Engineer: The target is a BrnT family toxin from bacteria: MNDVTEWHLSKAQFNKEKHEGLTFDEAKQVFDDPFYLERYDIAHSTLEEEQYQVLGRVKSQLVVFVVYTPKNGKKRIISARPALKREREMYYEKIKYFANNG

The starting binder is an antibody Fv: VH: QVQLVQSGAEVKKPGASVKVSCKAFGYTFTNYYIHWVRQAPGQGLEWVGWINPLYGSTNYAQKFQGRVTMTRDTSISTAYMELSRLRSDDTAVYYCARADGFDDNLDIWGQGTMVTVSS VL: DIQMTQSPSSVSASVGDRVTIACRASESIDKYLNWYQQRPGKAPQLLIYAASTLQSGVPSRFSGSGSGTDFTLTINSLQPEDFATYYCQQDKDYPFTFGGGTKLEIK

The predicted pose of the binder on its target:
């Protein structure tokens, strides 16, 4: 589990200031959520830097939106923020579906 | 080519039901929500609701709750909207449109289906 | 429901003109505002989402601005294909309401 995620310190500090103190240390917890949602970010991906968007829940039960790029076998977090209302709805649709069918 | 193709025009009497289909081409059907939006002749756009084809979950505008049912058949990449107890003020073009699973902006629209309700 | 008010309801302009269209929400919608273009007899097409983000393939003469309750769509150097009806739509809260439309006509 150690070193499966990484980030630039300056991006982490900017992100903390912009997003109500959400840290990348907290945000990385989304990758431990078995119900996280992920999609390839066509709009921001390049051949040299693929980007992915993730919605997942952290230990505090907050749903978080994370952007990362795969780098050297790790997920490099680029930004993280609390999920928007609609994004939380999308996340909990998955939970509700599996609770009813699982 | 990414597109949504809708069923043909319908003429109905008050009290009947109509079911409009929307077939998706050129993309993974279950990755995008399908929204339904209607437009009465000479008027603006009105949101009816959405379906998530992956789970079959729906959300309807309150004014249509109880009269609208949205379904899908993932085996043929097709969404459906059924509107019951039709009234003359349900006369409109009905559009389907897709949204990314993280967004509600409608980036691809079907051509529209005219539904005419007349006595 | 969040009411969306567009102004003007119609505007006449010439090719090459700069046109602005306003959209006001009845309560704050942050940046949850989309703009659509509808040519006569056609389905709407997405121009701008998140108030200011240009959809892929849309010419750069289109721009959007605003947040909260007051939003604008600007078309710089109007082209013949831009004569259409323009709708704003909020996607913050259900139902996702549209403005009444602004018809842009050739002068």

Where do they meet?

Analyst: Mainly along a target helix spanning Lys85 to Tyr97, and on nearby strands bearing Leu37, Arg39 and Phe65. Antibody residues carry H: or L: for the heavy or light chain, target residues have no prefix, and numbering is sequential along each chain. Every structure and effect on binding here comes from computation, not experiment.

Engineer: In the first round, does binding get worse or better with L:D91S?

Analyst: Better, the prediction says. L:Asp91 in CDR-L3 has no stable partner, whereas serine forms a backbone-mediated hydrogen bond with Arg86. H:Gly101 and L:Tyr94 also engage Arg86, although H:Tyr33 and H:Trp50 leave it and the salt bridge from L:Asp93 to Lys85 breaks. A small, neutral residue may let the arginine settle between the loops. This variant becomes the parent.

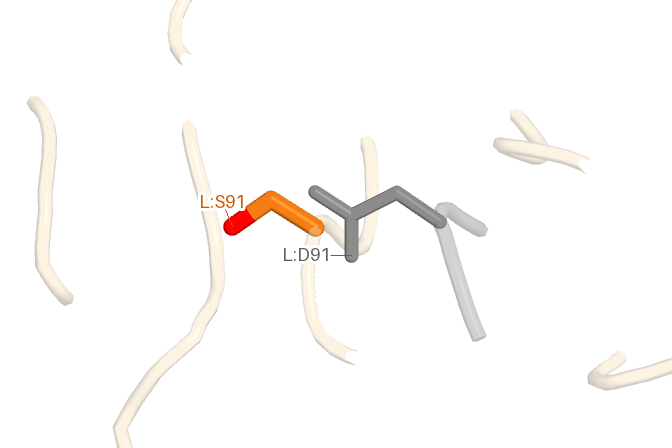
L:D91S has no target residue near enough to draw; close-ups show old side chains in gray, new ones in orange and target residues in blue. Here and below, any dashes link polar atoms that lie close in one sampled model; the description keeps to bonds found in a majority of the models.

Engineer: Is the effect of H:D104G+H:N105A on affinity positive, negative or null?

Analyst: Positive, as modelled, and both swaps carry forward. In CDR-H3, H:Asp104 gives up its salt bridge to Arg86, while H:105 makes no lasting contact either way. L:Tyr32 gains a hydrogen bond to Glu87, and L:Asp93 regains Lys85, though close to the like-charged Glu89. Smaller residues may help the light chain approach, but neither swap can be credited alone.

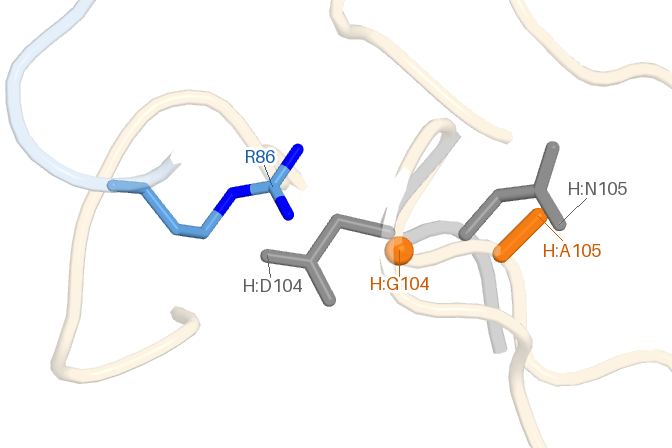
H:D104G+H:N105A is shown with target Arg86.

Engineer: Any binding penalty from L:S91E+L:K92D?

Analyst: Yes, a large predicted penalty. In the parent, L:Ser91 bonds with Arg86 and L:Lys92 rests against Leu84. The variant cannot be placed reliably, so its contacts are unknown. Two more acids beside L:Asp93 may concentrate too much charge.

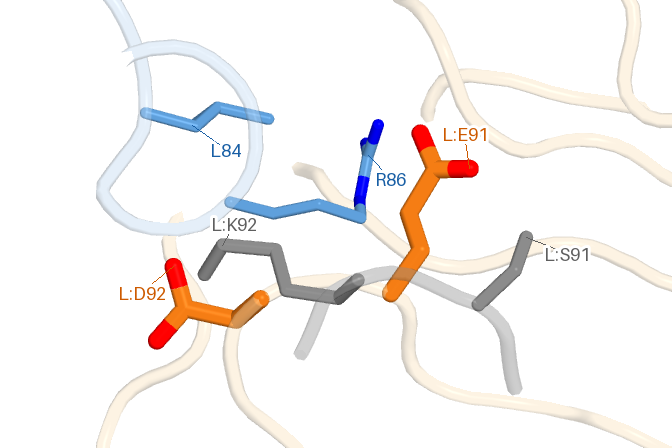
L:S91E+L:K92D is shown with target Leu84 and Arg86.

Engineer: Is H:N52S a stronger binder than the parent?

Analyst: No, it is predicted to be much weaker. H:Asn52 in CDR-H2 hydrogen-bonds to Glu93, and serine seems too short to take over. H:Tyr33 also loses its packing against Glu93, and the Lys85 salt bridge goes.

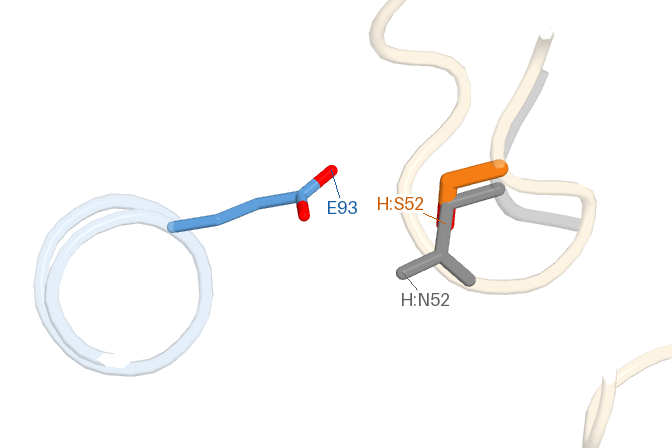
H:N52S is shown with target Glu93.

Engineer: Would you class H:F102R+L:Y94G as affinity-enhancing, affinity-reducing or neutral?

Analyst: Strongly affinity-reducing, as computed. H:Phe102 in CDR-H3 nestles among Leu37, Glu38, Arg39, Gln53, Leu55, Phe65 and Met90, while L:Tyr94 lies against Arg86. No dependable binding geometry emerges for the variant. Arginine probably suits that partly hydrophobic patch poorly, and glycine has no side chain to offer Arg86, but their effects cannot be separated.

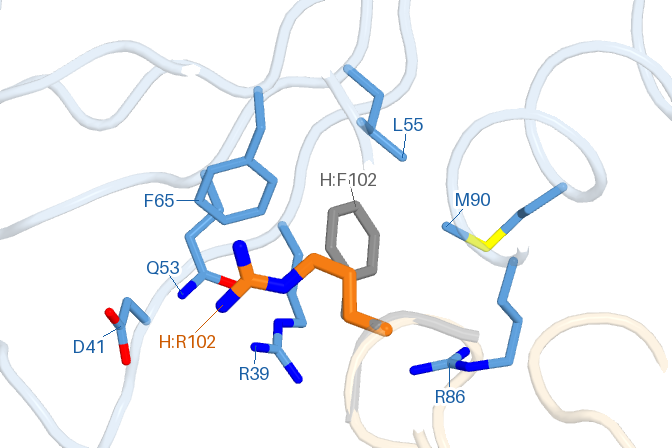
H:F102R is laid onto the parent's pose, with target residues including Arg39, Leu55, Phe65 and Met90.

Engineer: Your verdict on L:S91E alone: a help, a hindrance or neither?

Analyst: A major hindrance to predicted binding, again without a trustworthy placement. Glutamate here is thus damaging even without L:K92D. Both acids fare worse than serine, suggesting that this spot beside Arg86 needs a small, neutral residue more than an opposite charge.

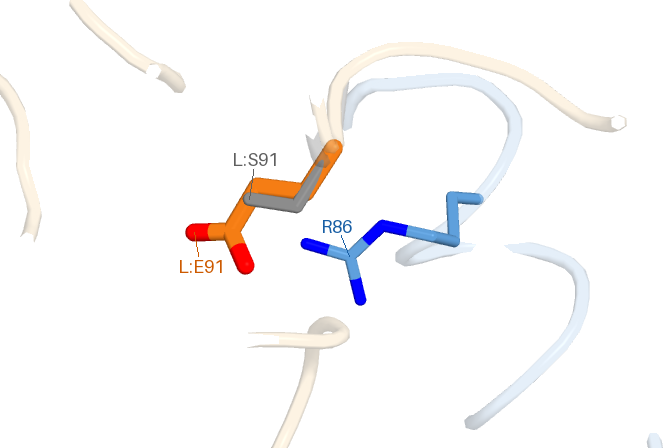
L:S91E is laid onto the parent's pose beside target Arg86.

Engineer: Does binding get worse or better with H:Y33R?

Analyst: Worse, by prediction. H:Tyr33 in CDR-H1 both hydrogen-bonds to Glu93 and presses against it. Arginine makes a salt bridge instead, but H:Trp50 loses Glu93, H:Phe102 loses Glu38 and L:Asp93 loses Lys85. The charge pair apparently cannot replace the ring's fit.

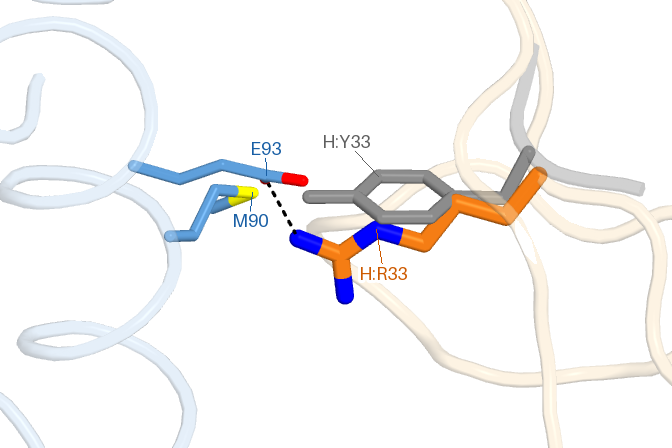
H:Y33R is shown with target Met90 and Glu93.

Engineer: Is the effect of H:S57R positive, negative or null?

Analyst: Negative, with a large drop in expected affinity. H:Ser57 in CDR-H2 hydrogen-bonds to Glu93. Arginine touches Glu93 without that bond and reaches Lys96, where the positive charges probably repel. The Lys85 salt bridge disappears too.

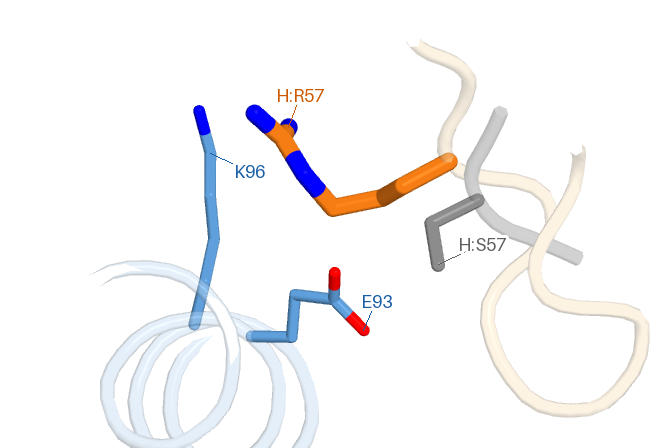
H:S57R is shown with target Glu93 and Lys96.

Engineer: Any binding penalty from L:K92P?

Analyst: None; it is a predicted bonus, and this becomes the parent. Proline keeps the Leu84 contact and adds a hydrogen bond between its backbone and that of Arg86. H:Trp50, H:Asn59 and L:Tyr94 all pick up Glu89. In exchange, H:Phe102 loses Leu55 and its bond to Arg86, and L:Tyr32 loses Glu87. Proline's ring may hold CDR-L3 in a shape that matches the helix.

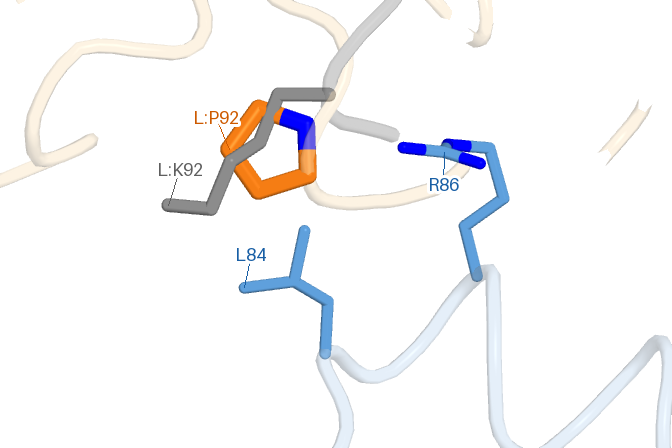
L:K92P is shown with target Leu84 and Arg86.

Engineer: Is H:Y55F+H:S57G a stronger binder than that parent?

Analyst: No, weaker as modelled. Phenylalanine keeps the CDR-H2 tyrosine's contacts with Glu93, Lys94 and Tyr97 and adds Phe98. Glycine, however, drops the serine's hydrogen bond to Glu93, and H:Tyr33 stops packing there. A looser hold on Glu93 is a plausible cause, though neither swap is isolated.

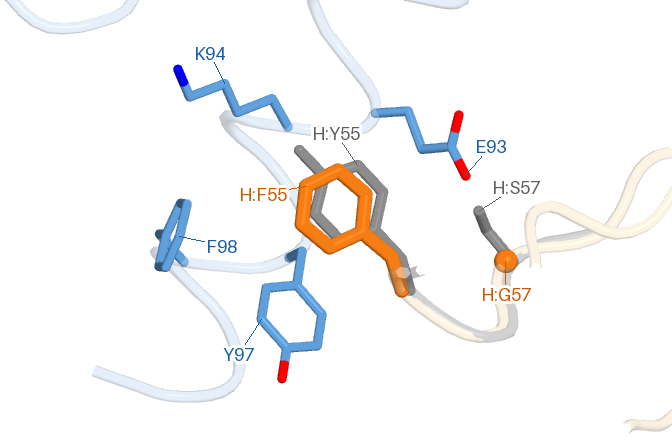
H:Y55F+H:S57G is shown with target Glu93, Lys94, Tyr97 and Phe98.

Engineer: Classify L:Y94P as affinity-enhancing, affinity-reducing or neutral.

Analyst: Sharply affinity-reducing in the prediction. The tyrosine spans Arg86 and Glu89, whereas proline sits against Lys85 instead. H:Trp50 loses Glu89, and L:Asp93 loses its salt bridge. This part of CDR-L3 seems to need the broad aromatic ring, and proline may also distort the loop.

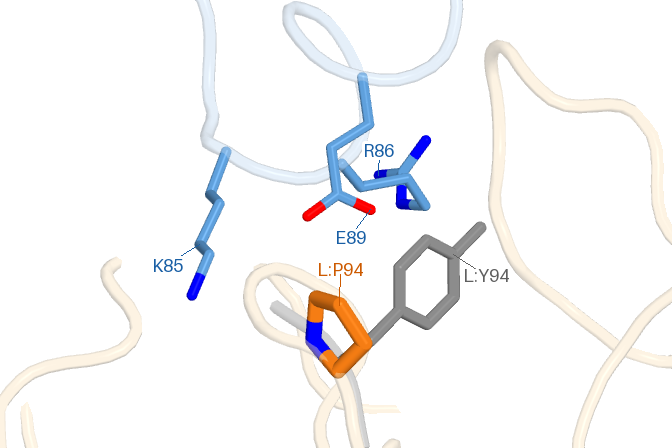
L:Y94P is shown with target Lys85, Arg86 and Glu89.

Engineer: Is H:F102N+L:Y32M a help, a hindrance or neither?

Analyst: A severe hindrance to computed binding, leaving the bound arrangement uncertain. Small, polar asparagine probably cannot fill the phenylalanine's place by Leu37, Phe65 and Met90. In CDR-L1, L:Tyr32 leans on Leu84 and hydrogen-bonds to Arg81, and methionine lacks its ring and hydroxyl. Either swap or both could be responsible.

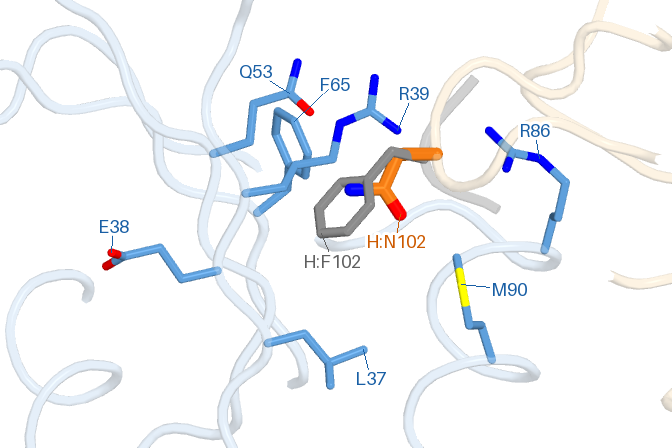
H:F102N is shown with target residues including Leu37, Arg39, Phe65 and Met90.

Engineer: Does binding get worse or better with H:Y55A+H:G101D?

Analyst: Far worse, as predicted. Alanine keeps Tyr97 but no longer reaches Glu93 or Lys94. The new CDR-H3 aspartate retains the backbone bond to Arg86, touches Met90 and pairs with Lys94, yet H:Tyr33 loses both Met90 and Glu93. The lost aromatic contacts may outweigh the new salt bridge, though each swap's share is unknown.

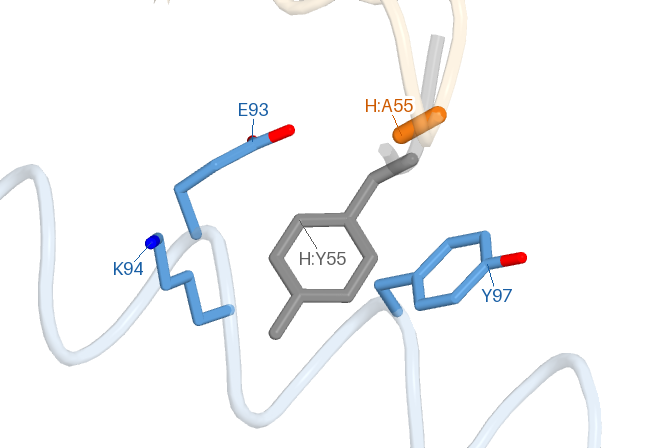
H:Y55A is shown with target Glu93, Lys94 and Tyr97.

Engineer: Is the effect of L:D93E positive, negative or null?

Analyst: About null for modelled affinity, so the parent stays. Either acid lies against Lys85 and forms a salt bridge with it. The flexible lysine presumably accommodates the extra length.

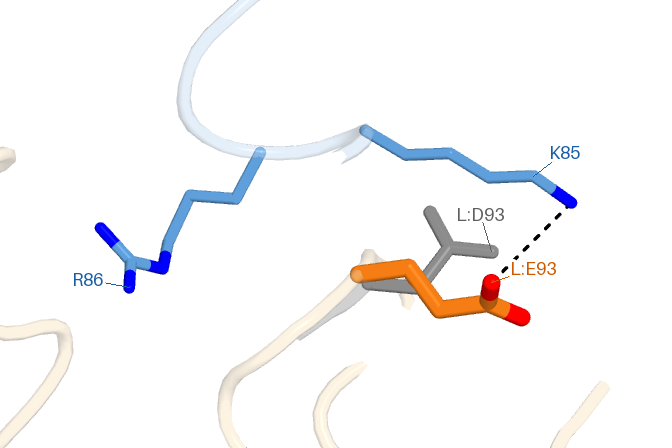
L:D93E is shown with target Lys85 and Arg86.

Engineer: Any binding penalty from L:P92D?

Analyst: Yes, a heavy one is expected. Aspartate only grazes Leu84 and Arg86, losing proline's packing and backbone bond. H:Phe102 regains its bond to Arg86, but H:Trp50, H:Asn59 and L:Tyr94 release Glu89, which now lies near L:Asp93. Proline and lysine both offer Leu84 a hydrocarbon surface that this short acid probably cannot match.

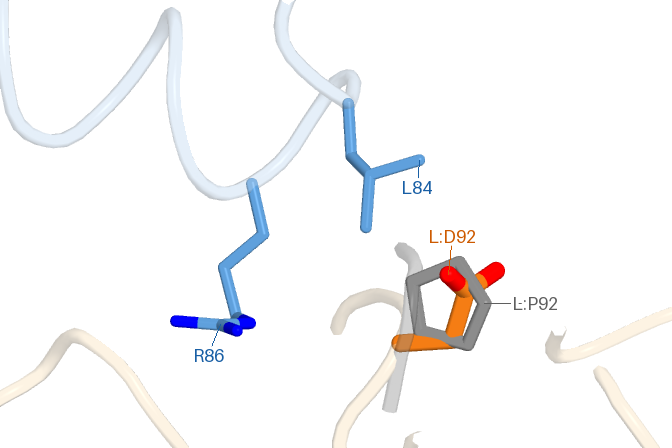
L:P92D is shown with target Leu84 and Arg86.

Engineer: Is H:G101S+H:D103S a stronger binder than the parent?

Analyst: No, it is computed to be weaker. H:Ser101 preserves glycine's backbone bond to Arg86, but H:Ser103 loses the aspartate's salt bridge to Arg39. Packing also fades between H:Asp100 and Arg39, H:Phe102 and Glu38, and H:Tyr33 and Glu93. The missing charge may loosen CDR-H3, although replacing the flexible glycine could matter too.

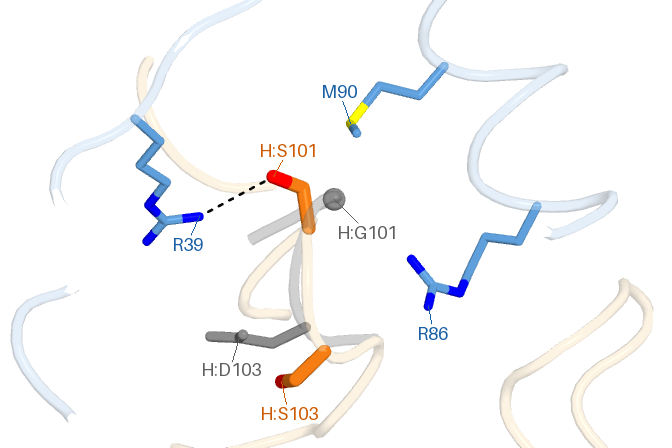
H:G101S+H:D103S is shown with target Arg39, Arg86 and Met90.

Engineer: Which design comes out best overall?

Analyst: The one carrying L:D91S+H:D104G+H:N105A+L:K92P, which has a confidently modelled interface and is predicted to bind far better than the start: VH: QVQLVQSGAEVKKPGASVKVSCKAFGYTFTNYYIHWVRQAPGQGLEWVGWINPLYGSTNYAQKFQGRVTMTRDTSISTAYMELSRLRSDDTAVYYCARADGFDGALDIWGQGTMVTVSS VL: DIQMTQSPSSVSASVGDRVTIACRASESIDKYLNWYQQRPGKAPQLLIYAASTLQSGVPSRFSGSGSGTDFTLTINSLQPEDFATYYCQQSPDYPFTFGGGTKLEIK

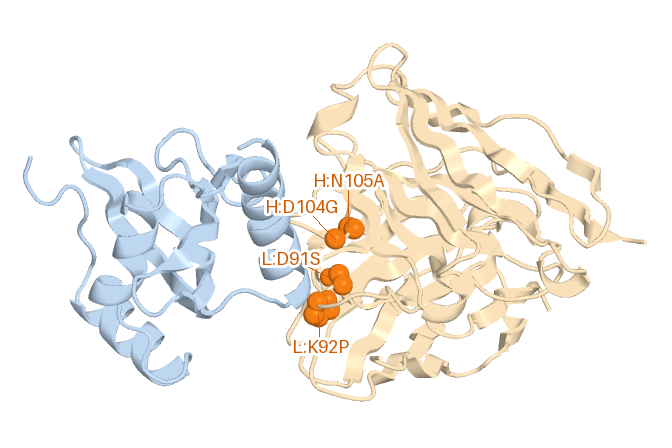
The final complex shows the target in pale blue, the binder in pale orange and the changed side chains as orange spheres.

Engineer: What does this target want from a binder?

Analyst: The predictions favor surrounding Glu93 with neutral hydrogen-bonding side chains at H:Tyr33, H:Asn52 and H:Ser57. Near Leu84 and Arg86, they favor a small serine at L:91, proline at L:92 and tyrosine at L:94, with either acid at L:93 facing Lys85.

Paired swaps give less direct support for H:Phe102 on the hydrophobic patch, aromatic rings at H:55 and L:32, an acid at H:103 facing Arg39, and small residues at H:101, H:104 and H:105.

The predictions disfavor acids at L:91 or L:92, arginine at H:33 or H:57, a shorter side chain at H:52, and removing the interface's aromatic rings. Although the site is highly charged, close fit and hydrogen bonds appear to count for more than added opposite charges.